The binder covers a patch of helices and loops on a DNA-binding helix-turn-helix protein from Lachnoanaerobaculum, where hydrophobic side chains lie beside acidic ones. All structures and outcomes here are computed predictions, and none comes from an assay.

Target sequence: MAIAICNTETITDINIVTRKFIKKYCLPAKNHSLHQYTEVVNRSISYIEMHYADKLSLSILASYLHVSKNYLSAVFKKQLGKTVTEFIHEIRMDKAIFLLNSTKLSIDDISAICGYSDSNYFCRIFKNRYKLSPGQYRNNLLQK

Starting minibinder, 63 residues: MSRAERIKEYLSEQAEEAKKQIQYYSSLAGYNDEESREKLEEAKKAFEFFLGLLEAFQPALAN

Computed backbone of the complex, before any changes:
Amino acid sequence: MAIAICNTETITDINIVTRKFIKKYCLPAKNHSLHQYTEVVNRSISYIEMHYADKLSLSILASYLHVSKNYLSAVFKKQLGKTVTEFIHEIRMDKAIFLLNSTKLSIDDISAICGYSDSNYFCRIFKNRYKLSPGQYRNNLLQK
Amino acid sequence: MSRAERIKEYLSEQAEEAKKQIQYYSSLAGYNDEESREKLEEAKKAFEFFLGLLEAFQPALAN
């Protein structure tokens, strides 16, 4: 099982586990490559990855791209198989997983970094996706 | 210090630590060691990750 590491000073003898975790969880996030979708959807993905920590919505994204909300919603769902909102949460959850594994930041701070103003809402979204609260997930990573 | 400033300072410290790891493993990779090259790449990705978070999390400076 993956083991979280201390991020305060140096990477210790847990480096092999940390490297495997980075490969497993951080590298798949780059699989949202800009090469496999239409230009509107590619620009949507790029915008979300740059602005996930800000206030973000279908309305904001459609305005940025100069398209209607209905058009963007339909093409995004068709090509990605999920709504804009679901994809935003996915990007945010990928960042949260790395931070839980690689840092000692509080759950409230991780929530804020990921773009959630309400850490309770963050915990619900996280638990719905991973079936564990963020705290439980982190505890499962820390093996004595 | 505000929450935003504390978070930005922490992310900056993590990016700096990753930069130190890049420097360390870059010197080791000069000995043609595959493990050192893998650690170097992981340190580069960590550096990019924390810099990316800093760029995305700028509520006080980006406004």

The binder's first helix faces target T103, L105, D108, D109 and I113, while its second covers target Y52, K95, F98, L99, T103, A112 and I113. Every change is made in the binder, and each mutant is built on and compared with the current lead, initially the starting design.

Binder R6, in the first helix, forms a salt bridge with target D109. Is binding preserved in the R6Y mutant?

Result: No, predicted binding falls sharply, and no reliable pose emerges. Tyrosine is uncharged, so losing the ion pair is the likely cause.

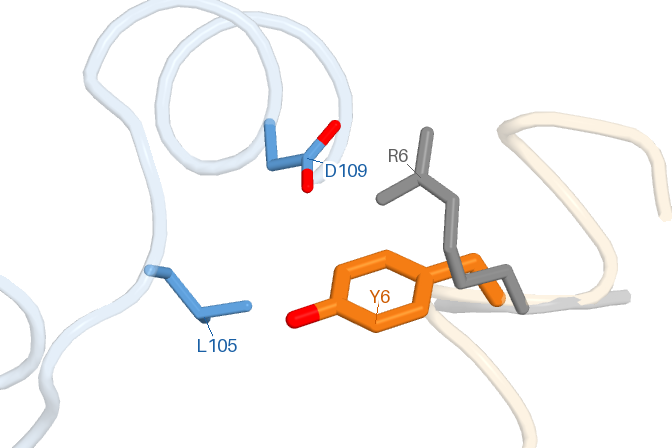
R6Y overlaid on the earlier pose near target L105 and D109, with the old side chain gray, the new one orange and target residues blue. Throughout, dashed lines are the polar contacts of just the one model drawn; the discussion ignores those that don't recur across predictions.

R6Q replaces the same partner of target D109, while K39Y alters a second-helix residue with no consistent contact. Does the pair damage binding?

Result: It does; predicted binding suffers badly, and the binder's placement is uncertain. K39Y may contribute, but a second neutral replacement for R6 again suggests that the charge matters.

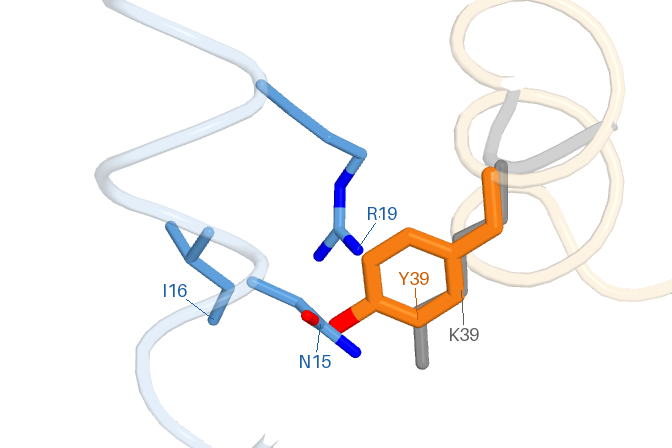
K39Y overlaid on the earlier pose near target N15, I16 and R19.

Binder Q14, in the first helix, has no regular partner, and K45, in the second, sits near the like-charged target K30. Should we expect Q14Y with K45I to boost binding?

Result: Yes, a boost is predicted, and this mutant becomes the current lead. Y14 rests against target T103 and L105 and hydrogen-bonds to the K104 backbone, while I45 makes no lasting contact. As the pose shifts, binder L11 reaches target I113 and binder Y10 leaves target T103. Both added packing and relief of charge repulsion could explain the gain.

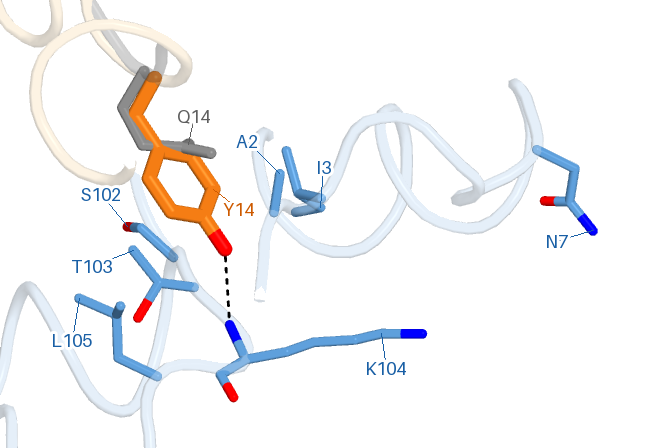
Q14Y beside target T103, K104 and L105.

Binder R3, in the first helix, pairs with target D109 and hydrogen-bonds to the D108 backbone; Y14 lies along the target's T103–L105 loop. Does R3M with Y14D compromise recognition?

Result: Yes, recognition is predicted to be severely compromised, with no dependable pose. Methionine cannot form the salt bridge and aspartate lacks the ring's packing surface, so either could be responsible.

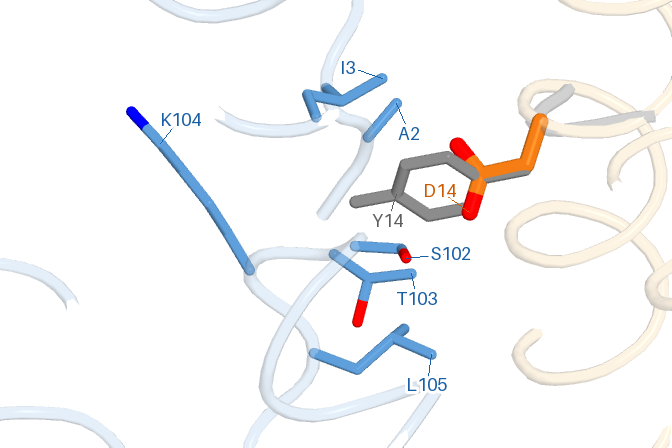
Y14D overlaid on the earlier pose near target T103, K104 and L105.

Binder F50, in the second helix, nestles against target F98 and T103. With F50Q, is binding tightened or loosened?

Result: Greatly loosened, by the look of the prediction, which finds no convincing pose. A polar amide is probably a poor substitute for a ring against target F98.

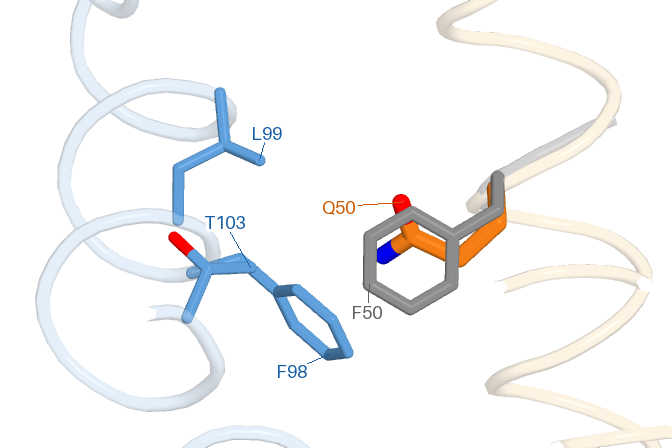
F50Q overlaid on the earlier pose near target F98, L99 and T103.

R3M replaces the arginine engaging target D108 and D109, and P59A alters a residue late in the second helix with no stable contact. Is binding preserved?

Result: No, predicted binding is greatly reduced, and the pose is unresolved. The lost salt bridge is the likelier cause, although the two changes are not separated.

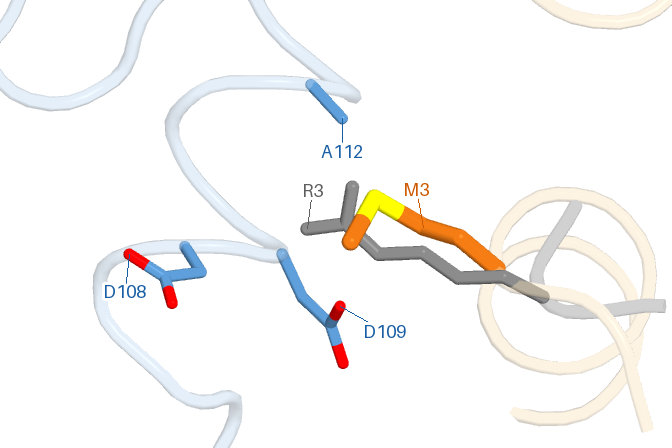
R3M overlaid on the earlier pose near target D108, D109 and A112.

Binder Q21, in the first helix, has no consistent partner, whereas F57, in the second, covers target A112 and I113. Does Q21W with F57I damage binding?

Result: It does; predicted binding suffers heavily. In a shifted pose, I57 keeps target I113 but loses A112. Binder W21 meets target I11, binder E17 meets target C6, and binder A60 reaches target A53 and D54. These additions evidently do not compensate, perhaps because isoleucine covers less of the patch than a ring.

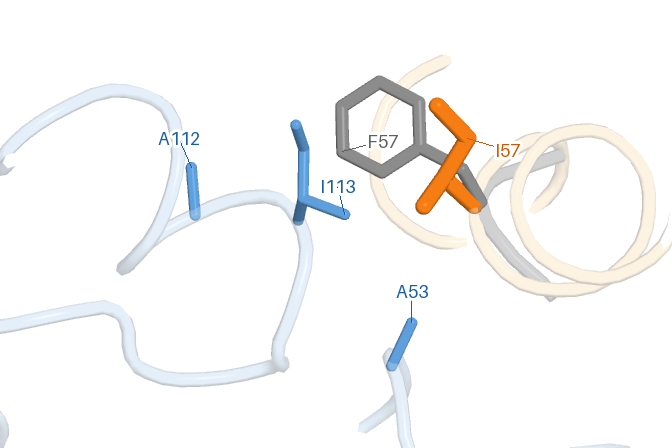
F57I beside target A53, A112 and I113.

Binder R3 holds target D108 and D109, and Y10, also in the first helix, leans on target L105. Should we expect R3L with Y10H to boost binding?

Result: No, expect a steep decline. The pose moves, and H10 still contacts target L105, but L3 only grazes D109. This points toward the loss of arginine's polar bonds, without clearing Y10H.

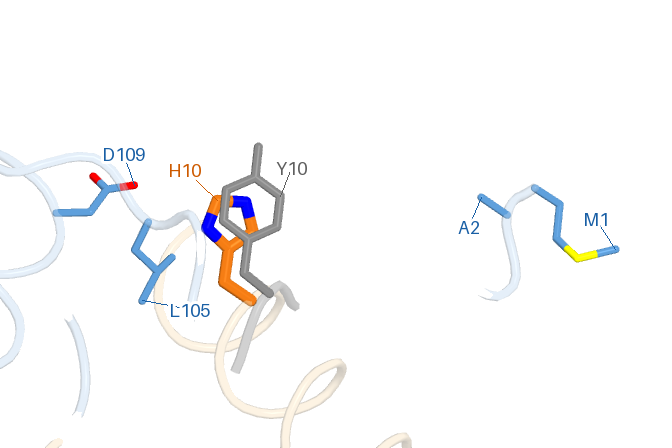
Y10H beside target L105 and D109.

Binder F49, in the second helix, lies against target K95, F98 and L99, while R3 binds the acidic pair. Does R3M with F49Y compromise recognition?

Result: Yes, modelled recognition is badly compromised, with no trustworthy pose. Burying a hydroxyl could be costly, but every mutant lacking R3 has fared poorly, so this says little about tyrosine itself.

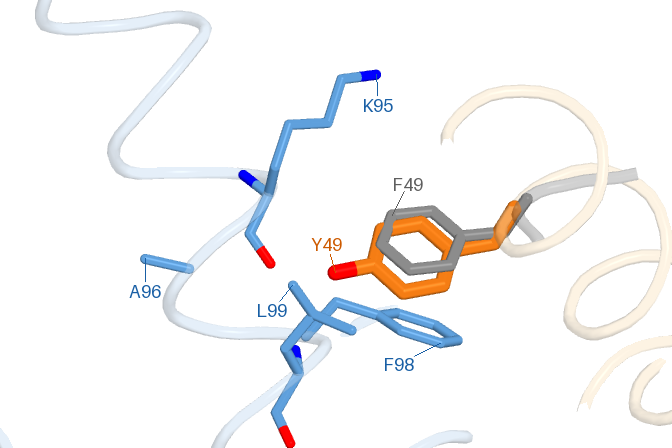
F49Y overlaid on the earlier pose near target K95, F98 and L99.

Binder L11 and F57 approach target I113 from different helices, and F57 also touches A112. With L11V and F57L, is binding tightened or loosened?

Result: Loosened, according to the prediction. The pose shifts, leaving V11 just brushing target I113 and L57 just brushing target A53 and I113. Both replacements remain hydrophobic but are smaller, and probably fill the space less well.

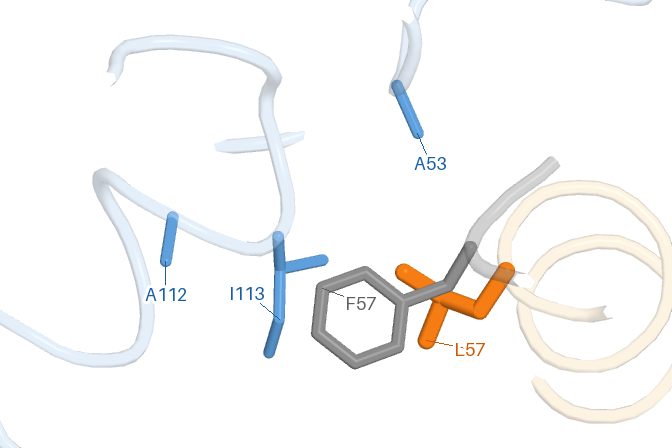
F57L beside target A53, A112 and I113.

Binder E13, in the first helix, has no regular contact, while L53, in the second, sits among target Y52, K95, L99 and I113. Is binding preserved with E13K and L53K?

Result: No, predicted binding drops drastically, and no credible pose is found. Lysine at 53 would put a charge among hydrophobic groups and near target K95, a plausible cause, though E13K may add to it.

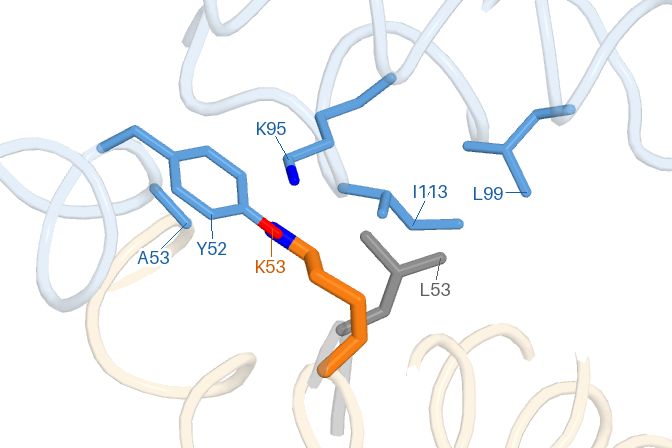
L53K overlaid on the earlier pose near target Y52, K95, L99 and I113.

Binder F49 contacts target K95, F98 and L99. Does F49R alone damage binding?

Result: It does; computed binding suffers severely, and the binder has no well-defined placement. Arginine probably sacrifices hydrophobic packing while bringing positive charge toward target K95.

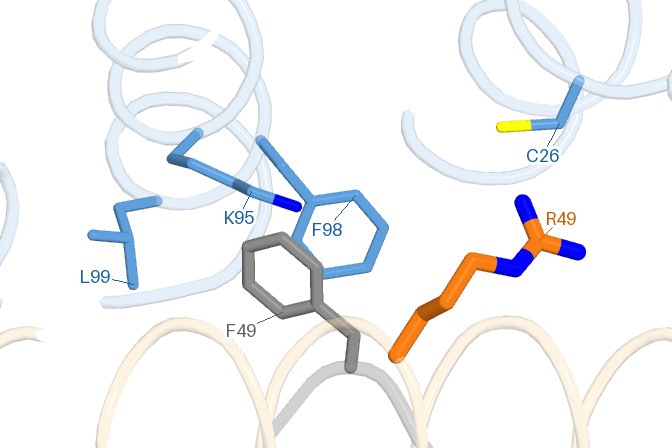
F49R overlaid on the earlier pose near target K95, F98 and L99.

Binder L53 touches target Y52, K95, L99 and I113, and F57, one turn along, touches A112 and I113. Should we expect L53A with F57Y to boost binding?

Result: Yes, a boost is predicted, and both changes pass into the current lead. In the shifted pose, Y57 retains target A112 and I113, while the binder's new alanine only skims target Y52 and I113. The contacts do not explain the gain, and neither change can be credited alone. Still, keeping a ring at 57 fits the poorer showing of the isoleucine and leucine mutants.

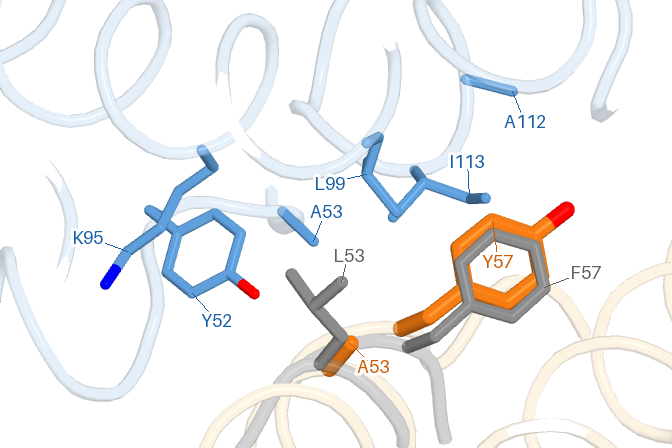
L53A and F57Y beside target Y52, K95, L99, A112 and I113.

Binder A18, in the first helix, has no lasting contact, and binder A53 lightly touches target Y52 and I113. Does A18F with A53G compromise recognition?

Result: Yes, predicted recognition deteriorates sharply, leaving the pose in doubt. Glycine may destabilize the second helix, or the bulky phenylalanine may crowd its surroundings.

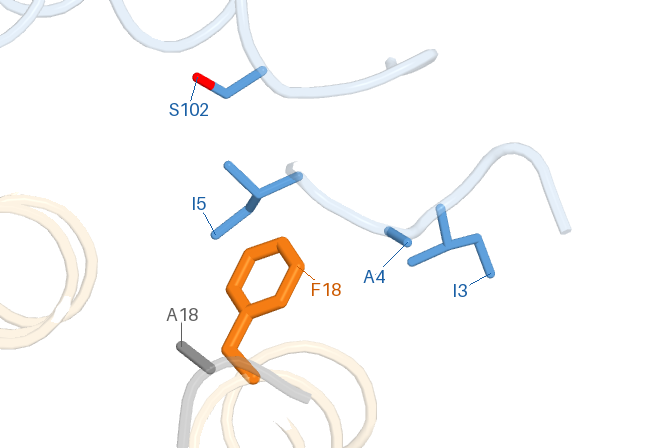
A18F overlaid on the earlier pose near target I3, A4, I5 and S102.

Binder P59 has no consistent partner on the target. With P59H, is binding tightened or loosened?

Result: Tightened, by the look of the prediction, making this the current lead. H59 rests against target H51 and hydrogen-bonds to both H51 and D54. The pose adjusts so that binder A60 contacts target A53 and D54, with a backbone hydrogen bond to D54. Histidine can donate and accept hydrogen bonds, which likely suits this polar loop, and removing proline may also ease the helix.

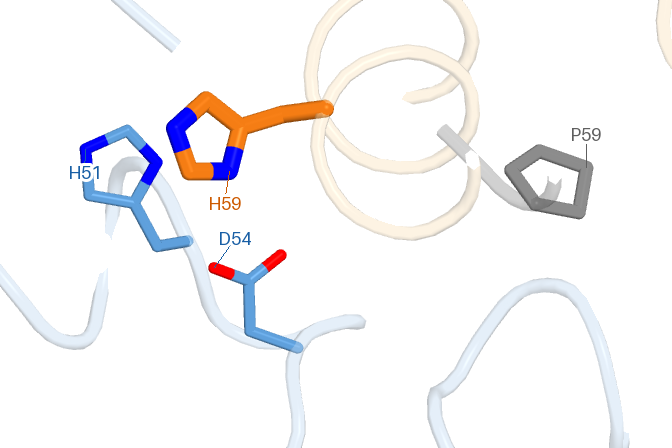
P59H beside target H51 and D54, with the old binder overlaid on the new pose.

Binder S27, in the first helix, and E48, in the second, both lack regular target contacts. Is binding preserved with S27K and E48D?

Result: Yes, predicted binding is essentially preserved, and the current lead stays. Although the pose shifts, neither new residue engages the target, which probably explains the tolerance.

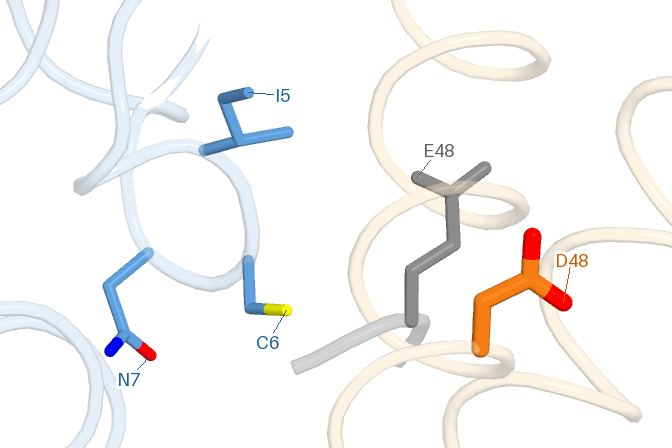
E48D with target I5, C6 and N7.

Binder E55, in the second helix, makes no stable target contact. Does E55G damage binding?

Result: It doesn't; predicted binding is about the same, and the change is not carried forward. The pose moves, but G55 also stays clear of the target, so there is apparently little interaction to lose.

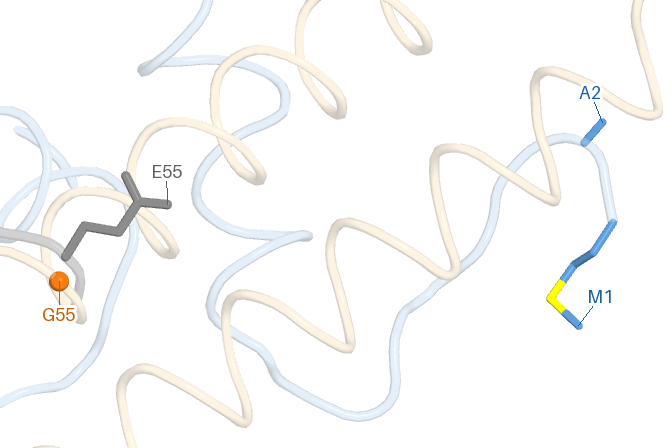
E55G with target M1 and A2.

The best design overall carries Q14Y, K45I, L53A, F57Y and P59H. It is predicted to bind far better than the start, with a confidently modelled interface in which binder I45 also contacts target I22.

Final sequence: MSRAERIKEYLSEYAEEAKKQIQYYSSLAGYNDEESREKLEEAKIAFEFFLGALEAYQHALAN

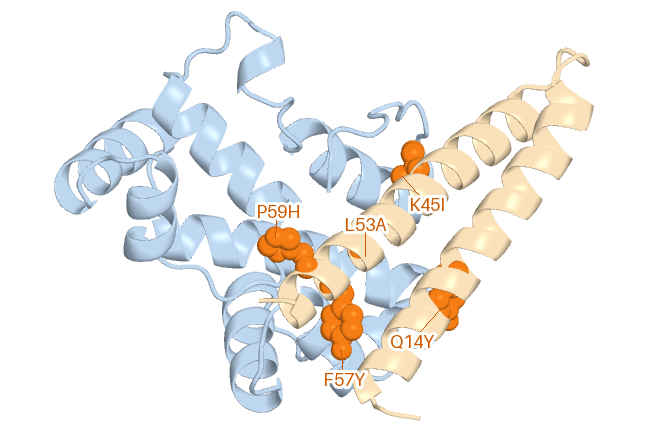
The final complex, with the target pale blue, the binder pale orange and the side chains that differ from the start as orange spheres.

On this target, the predictions favor a hydrophobic center with polar anchors at its edges. In the center, they favor phenylalanine at binder 49 and 50 against the surface around target F98, and an aromatic ring at 57 over target A112 and I113, supported by binder I7 and L11. Binder 53 can be as small as alanine, at least alongside Y57. At the edges, they favor arginine at binder 3 and 6 for target D109, tyrosine at 14 along the target's T103–L105 loop, isoleucine over lysine at 45, and histidine at 59 for target H51 and D54.

They disfavor neutralizing either arginine, putting charge or an amide in the center, shrinking binder 11 or 57, and placing glycine at 53. The evidence is clearest for binder positions 6, 49, 50 and 59, each changed alone; the other preferences are inferred from paired changes or modelled contacts.